Q: The target is a BON domain-containing protein from Alphaproteobacteria, possibly a single domain of it: MDNITSKVGDAISDTTITTKIKAKLAADSIASAYNISVETNQGVVTVSGKAPNQEAVDRTINIVKDTDGVREVKNNLTIQD

The starting design is an antibody Fv, numbered sequentially along each chain: VH: QVQLQESGPGLVKPSQTLSLSCTVSGGSVTDSRYKWSWIRQYPGKGLEWIGYIRYGISTNYNPSLKSRITISQHTSENQFSLKLNSVTVADTAVYYCARTPTGGGGVGAFDIWGQGTMVTVSS VL: QSVLTQPPSASGSPGQSVTISCTGTSSGDLDLDLVSWYQHHPGKAPKLIISEVSKRPSGVPDRFSGSKSGNTASLTVSGLQAEDEAEYYCSSTDILDRYVFGGGTKLTVL

Modelled complex:
Amino acid sequence: MDNITSKVGDAISDTTITTKIKAKLAADSIASAYNISVETNQGVVTVSGKAPNQEAVDRTINIVKDTDGVREVKNNLTIQD
Amino acid sequence: QVQLQESGPGLVKPSQTLSLSCTVSGGSVTDSRYKWSWIRQYPGKGLEWIGYIRYGISTNYNPSLKSRITISQHTSENQFSLKLNSVTVADTAVYYCARTPTGGGGVGAFDIWGQGTMVTVSS
Amino acid sequence: QSVLTQPPSASGSPGQSVTISCTGTSSGDLDLDLVSWYQHHPGKAPKLIISEVSKRPSGVPDRFSGSKSGNTASLTVSGLQAEDEAEYYCSSTDILDRYVFGGGTKLTVL
């Protein structure tokens, strides 16, 4: 998705943000243990899934926050148990 | 104005641990809007990123150095530190601390650097 | 490992323009939309001159400009001045937000 606020040399695309997030989650021993859905719209990231516990939720959200270009995180994770 | 200043010994013997500190003034090491990095430059060569720490969120290390690195924050002194274990002559370099914004303008760039400190690893 | 390739040297006469390239590997694992450029005079701290391909921080003269085409970012220094003689480094991040620097370009003002 192109960012309409820039002309040349623009900020990180939503596609790049999503790809980075998915790569980071896959590389993490805790976050990789369950299925996580990630959608990015203009730097706002919505994270969904059924996490095994609060530790997994917190870890997942920190990874998403620690991704360049992320402006806001919407936490739609639920705990399964 | 935010300023960064490196400190630590200039000479370290092989197999020892290199310990450096970076003092932040005019800002806070706990400001999670920024990543706080260590970067080094070998004599006659280019720059190499070592790792960063982001308060309350993460650390991230250069994979080639990961097994030997610890980056920590010392909030009461408004500092962050680098420990590099088992040094060799190949670790002789100028070491810089630097910061990177995580959002807004300048994302992904080291916008403020310390002056650098020379560390020589020698017997 | 991800690599950013720069020419080792560049030169120009006062008042002319010089362009320095920074090319990522074809594997595409570096985000060239986040390329930044640094000016480094020996004995001093590196200085950020361009972020996000083309954005100049406050205080950087407008004769420094950046662009990107395909897998190559470029820094152009127009109206060359003697103080522009320095080493120039590009940098970007990989998919896991780890940082890579180019090898550096020594710019000589003739």

A: The structures and effects that follow all come from computation, and none has been measured experimentally.

Q: What does the first candidate, VL D97→N in CDR-L3, do?

A: Predicted affinity stays about the same. The aspartate forms salt bridges with target K20 and K24 and rests against K24, but also lies near the like-charged target D68. Asparagine gives up both the attraction and the repulsion, and hydrogen-bonds to the backbone of target D66. Elsewhere, VL D31 meets target K20 and VL E52 nears the acidic target D10. These gains and losses may cancel, and the starting design stays.

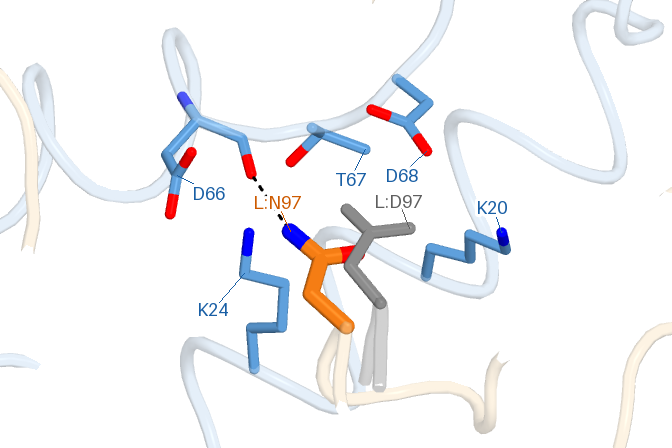
VL D97→N near target K20, K24, D66 and D68, with the old side chain in gray, the new one in orange and target residues in blue. Each close-up shows one of several predicted models, with close polar atoms joined by dashes; the description keeps to bonds found in a majority of the models.

Q: What about VH R33→S, in CDR-H1?

A: The modelled interaction is essentially unchanged, so the mutation is not kept. Neither arginine nor serine makes a lasting contact with the target, which probably explains why losing a long, positive side chain matters so little.

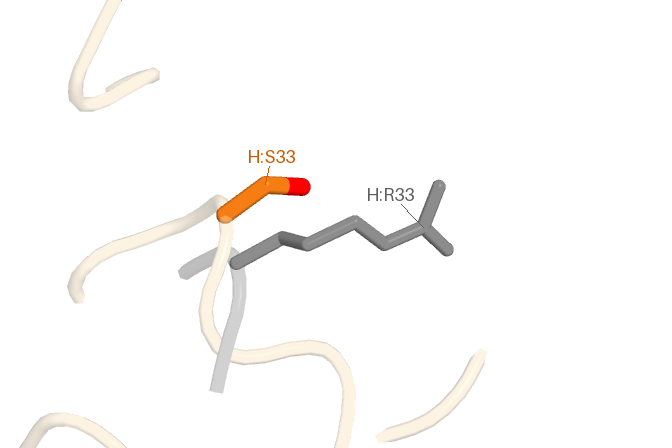
VH R33→S, with no target residue close enough to be drawn.

Q: And VL L34→S, in CDR-L1?

A: Predicted binding holds level. Leucine lies against target I12, a hydrophobic contact that the small, polar serine does not maintain, while VL D31 picks up contact with target K20. Either the I12 contact is worth little or the new one offsets it. Leucine stays.

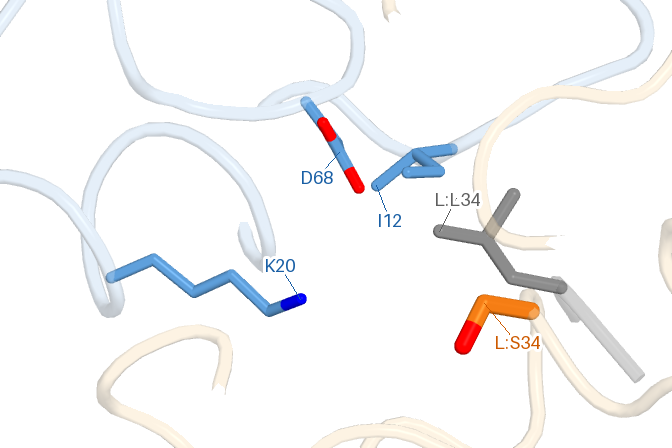
VL L34→S with target I12, K20 and D68.

Q: How does VL L96→I, in CDR-L3, fare?

A: It makes no real difference to predicted affinity and is set aside. Leucine covers A23 and K24 on a target helix. Isoleucine, equally hydrophobic but branched closer to the backbone, touches only K24, and VL K55 gains a hydrogen bond to the backbone of target D10. The position seems to tolerate a change of shape.

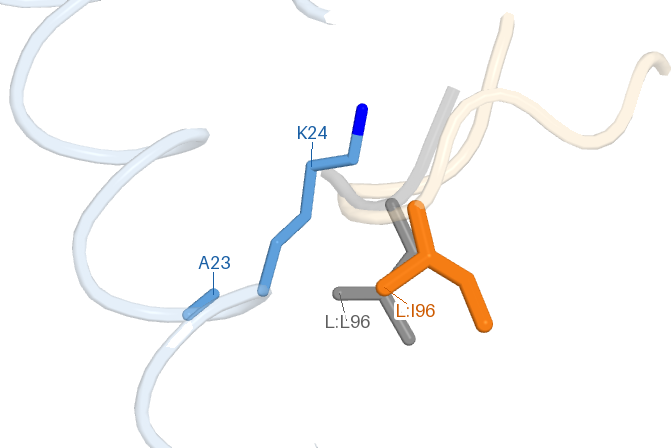
VL L96→I beside target A23 and K24.

Q: What happens with VH S58→D, in CDR-H2?

A: It is predicted to impair binding severely and is rejected. The serine sits against target D66 and hydrogen-bonds to it. With aspartate, the complex cannot be placed reliably, so its contacts are unknown. A likely cause is that a hydroxyl able to donate a hydrogen bond to D66 has become a carboxylate that repels it.

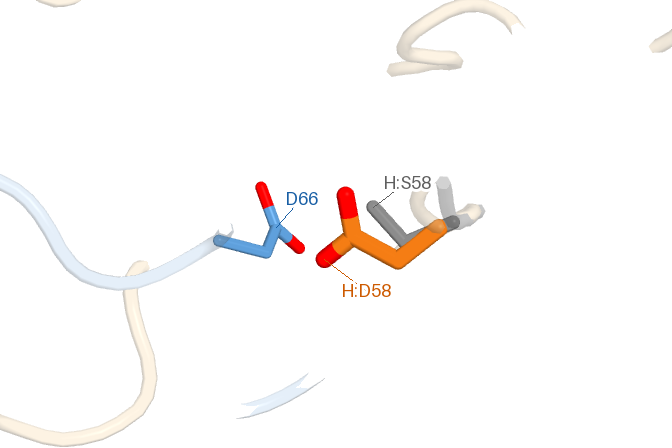
VH S58→D laid onto the earlier design's pose, beside target D66.

Q: What comes of VL Y99→G, in CDR-L3?

A: The modelled interaction is about as strong as before. Tyrosine only grazes target D68, and glycine makes no stable contact. Despite its size, the ring apparently adds little to the interface. The starting design remains the best design so far.

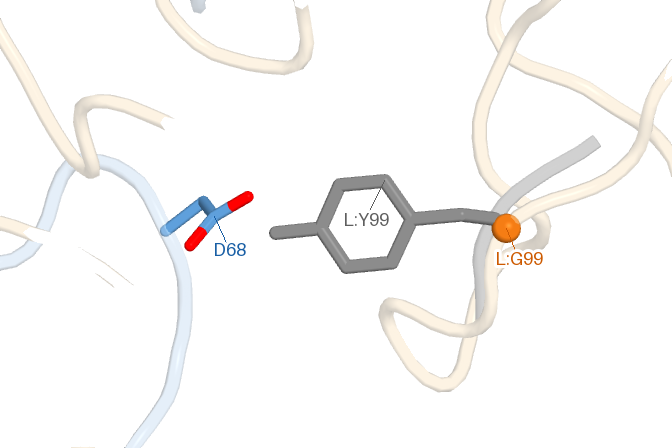
VL Y99→G near target D68.

Q: Back in CDR-L3, what does VL D97→E do?

A: Predicted affinity rises sharply, making this the best design so far. Glutamate keeps the salt bridges to target K20 and K24 and the contact with K24. It also nestles against target K20, T67 and D68 and hydrogen-bonds to the D68 backbone. Its charge is still near that of D68, and VL T93 loses a hydrogen bond to target K20. Since asparagine, with the length of aspartate, brings no gain, the extra methylene probably helps by letting the acid fit more snugly while still pairing with the lysines.

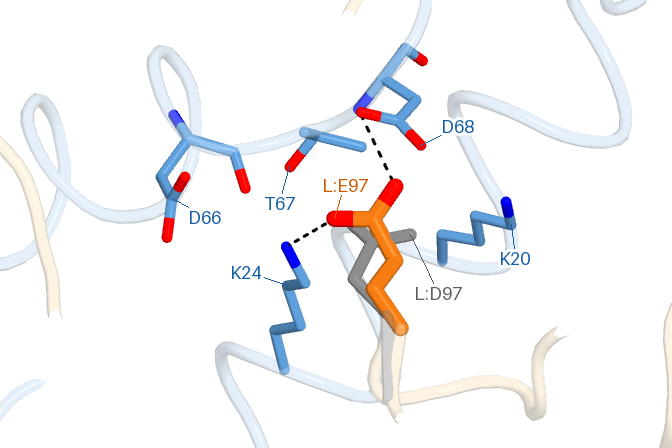
VL D97→E among target K20, K24, D66, T67 and D68.

Q: With VL E97 carried forward, what is the effect of VL L34→M?

A: Predicted binding is much the same, and leucine is retained. The flexible, nonpolar methionine leans on target I12 just as leucine does. Serine makes little difference either, so this position appears undemanding.

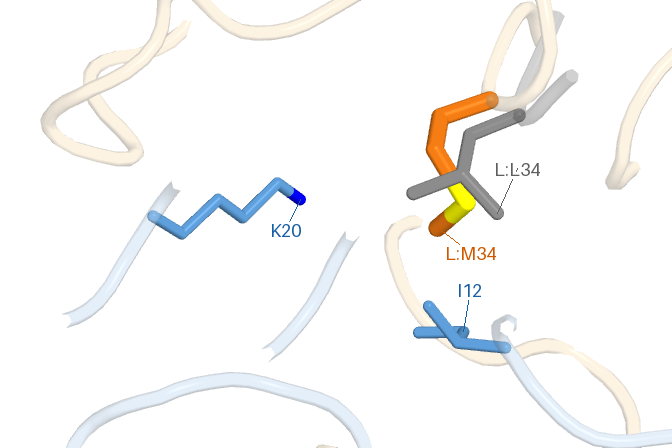
VL L34→M with target I12 and K20.

Q: How about VL L96→S?

A: The modelled interaction gets weaker, and the mutation is dropped. In the best design so far, leucine spans target A23, K24 and A27, whereas serine has no persistent contact. Next door, VL E97 no longer fits closely against target K20 and K24, and it nears the acidic target D66. Bulk at VL 96 plausibly both covers the helix and steadies its neighbour.

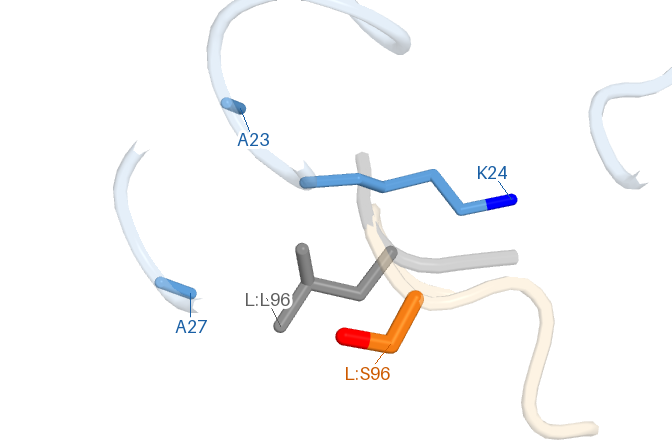
VL L96→S facing target A23, K24 and A27.

Q: What does the candidate with VL I95→E, also in CDR-L3, show?

A: Predicted affinity hardly moves. Isoleucine contacts target T19, K20 and A23, while glutamate reaches only A23 and forms no salt bridge with K20. The contacts do not explain why the smaller footprint costs so little. Isoleucine stays.

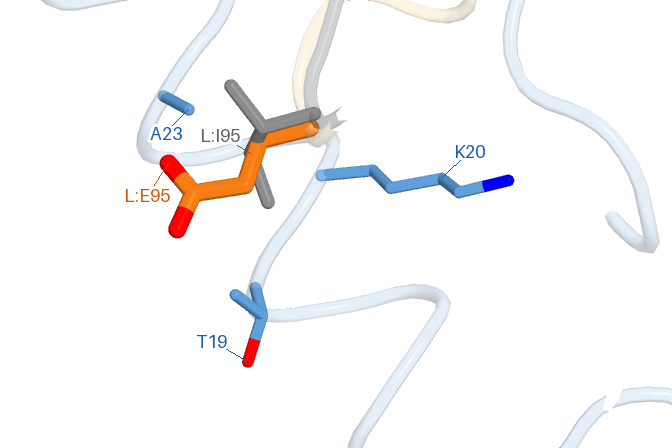
VL I95→E beside target T19, K20 and A23.

Q: And VL T93→V, in the same loop?

A: This is predicted to weaken binding greatly, so it is discarded. Threonine and valine are similar in shape, and both just brush target K20. However, VL E97 loses its close fit against K20 and approaches target D66. Replacing a hydroxyl with a methyl beside a charged lysine may unsettle this polar cluster, though the contacts only partly account for so large an effect.

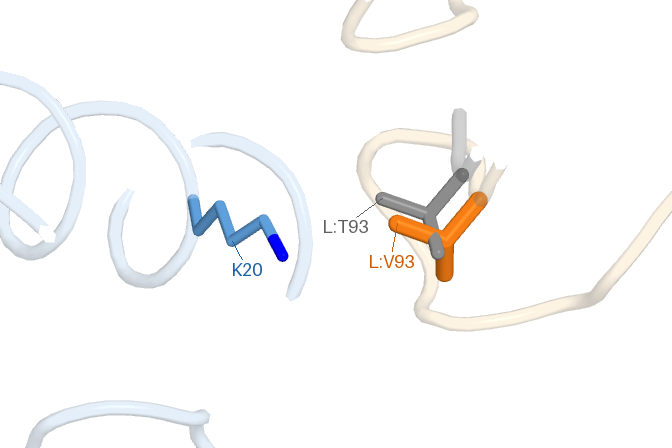
VL T93→V near target K20.

Q: What happens when the mutation is VL L96→Y?

A: Predicted binding neither improves nor suffers appreciably, and leucine is kept. Tyrosine lies on target K24 and A27 but misses A23. VL E97 again nears target D66, so that shift alone need not be costly. Leucine, isoleucine and tyrosine all serve where serine falls short, suggesting a need for bulk against the helix more than for one exact shape.

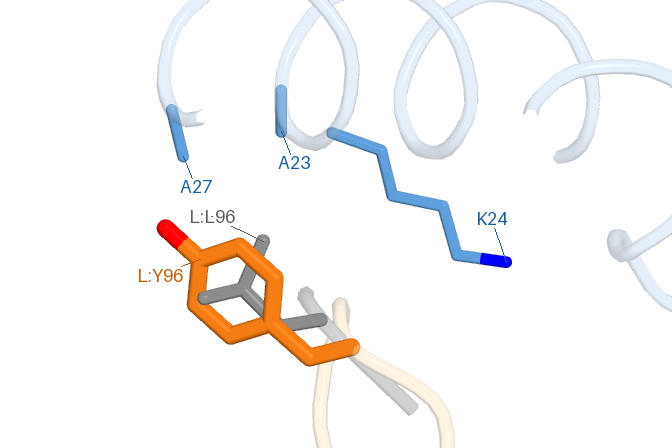
VL L96→Y against target A23, K24 and A27.

Q: What about VL D33→T, in CDR-L1?

A: The modelled interaction stays level. Neither residue engages the target in any sustained way, so the lost negative charge presumably has no partner to miss. The mutation is not adopted.

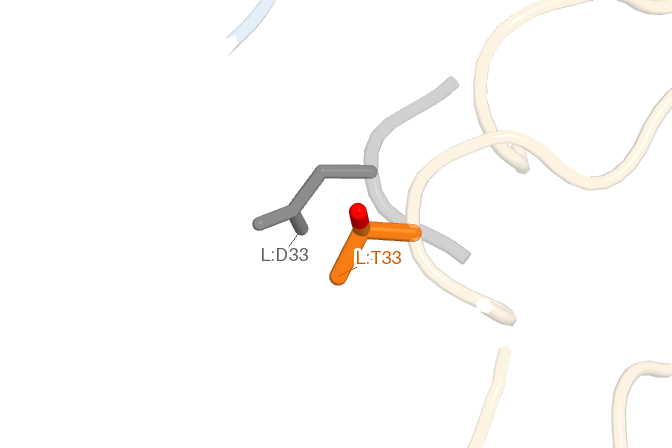
VL D33→T, with no target residue near enough to be drawn.

Q: How does VL E52→D, in CDR-L2, compare?

A: Predicted affinity is about equal to that of the best design so far, which stands. Glutamate touches target G9, and the shorter aspartate has no regular contact. That touch seems to contribute little.

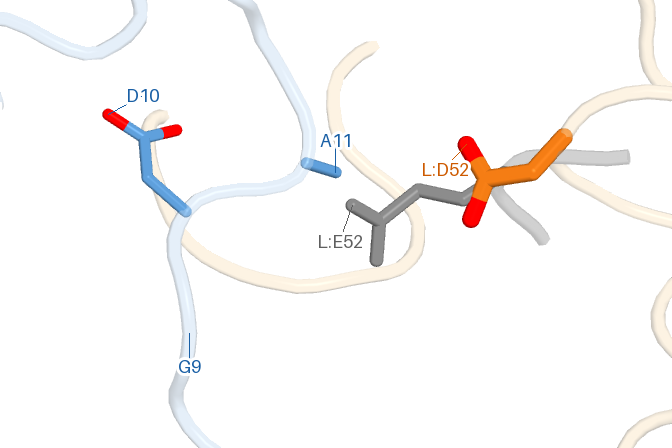
VL E52→D near target G9, D10 and A11.

Q: What does VL T93→H do?

A: It is predicted to strengthen binding and becomes the best design so far. Where threonine only skims target K20, histidine hydrogen-bonds to it. The ring reaches farther and, when uncharged, has a nitrogen that can accept a hydrogen bond from lysine. Together with the valine result, this suggests that K20 favors a polar partner here, ideally one long enough to reach it.

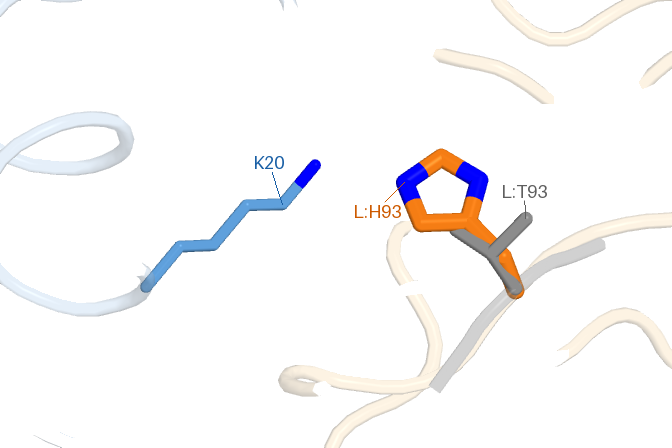
VL T93→H beside target K20.

Q: On the design with VL H93 and E97, what comes of VH G56→S, in CDR-H2?

A: There is no appreciable change in predicted binding, and glycine stays. Both residues make only glancing contact with target N62, and the added hydroxyl finds no hydrogen-bond partner on the target.

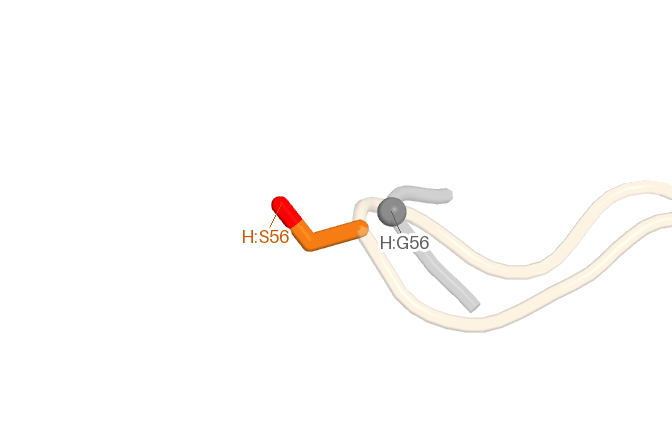
VH G56→S, with no target residue close enough to appear.

Q: And VH G105→P, in CDR-H3?

A: The modelled interaction is again about the same. Glycine's faint contact with target K7 disappears, while VH Y52 settles against target D66. Proline restricts the backbone, but any stiffening of this glycine-rich loop brings no evident benefit, and the mutation is left out.

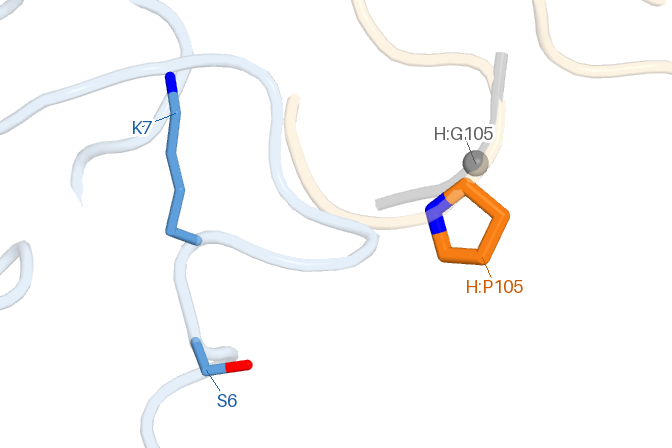
VH G105→P near target S6 and K7.

Q: What is the result of VH R54→H, in CDR-H2?

A: Predicted affinity rises, and the mutation is kept. Arginine forms a salt bridge with target D66 and a hydrogen bond to the backbone of target K65. Histidine gives these up to sit against D66 and hydrogen-bond to it. VH K35 also moves against D66 and bonds to its backbone, although it comes near the like-charged target K24. The more compact histidine may let the binder close more tightly around D66, outweighing the lost salt bridge.

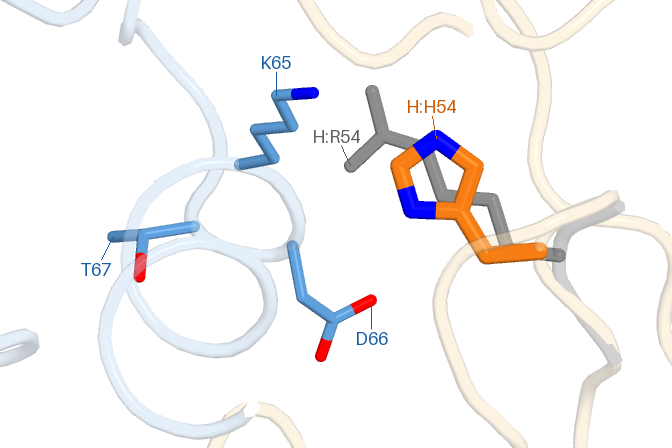
VH R54→H with target K65, D66 and T67.

Q: Which design is best overall?

A: The one combining VL D97→E, VL T93→H and VH R54→H. It is predicted to bind far more strongly than the start, with a confidently modelled interface.

Its sequence is: VH: QVQLQESGPGLVKPSQTLSLSCTVSGGSVTDSRYKWSWIRQYPGKGLEWIGYIHYGISTNYNPSLKSRITISQHTSENQFSLKLNSVTVADTAVYYCARTPTGGGGVGAFDIWGQGTMVTVSS VL: QSVLTQPPSASGSPGQSVTISCTGTSSGDLDLDLVSWYQHHPGKAPKLIISEVSKRPSGVPDRFSGSKSGNTASLTVSGLQAEDEAEYYCSSHDILERYVFGGGTKLTVL

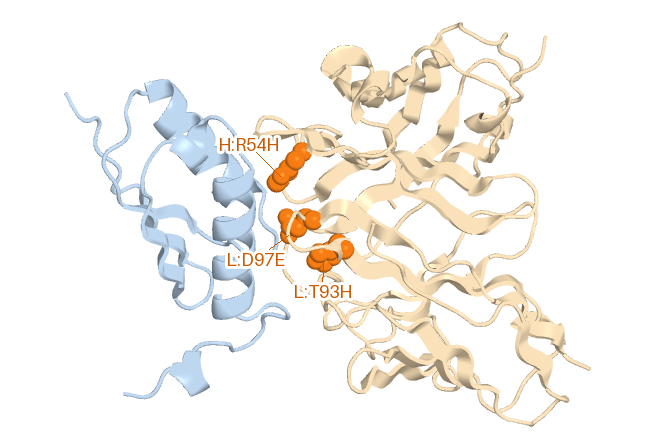
The whole final complex, with the target in pale blue, the binder in pale orange and the side chains that differ from the start as orange spheres.

Q: So what does this target want from a binder?

A: The predictions favor a binder that complements neighbouring basic and acidic patches. At target K20 and K24, they favor an acid with the reach of glutamate at VL 97 and a polar hydrogen-bond partner, best of those tried histidine, at VL 93. VL D31 also pairs with K20 in the final model. Beside these, VL 96 needs a bulky side chain to cover the helix around target A23, K24 and A27.

At target D66, they favor close-fitting hydrogen-bond partners: VH H54, S58 and Y52, with VH K35 forming salt bridges to target D66 and D68. VH Y52 and K35 are never varied, so their importance is inferred from contacts alone. VL 34 and 95 touch the target but tolerate the substitutions tried.

The changes to avoid, by these predictions, are an acid at VH 58 facing target D66, a nonpolar residue such as valine at VL 93, and a small polar one such as serine at VL 96.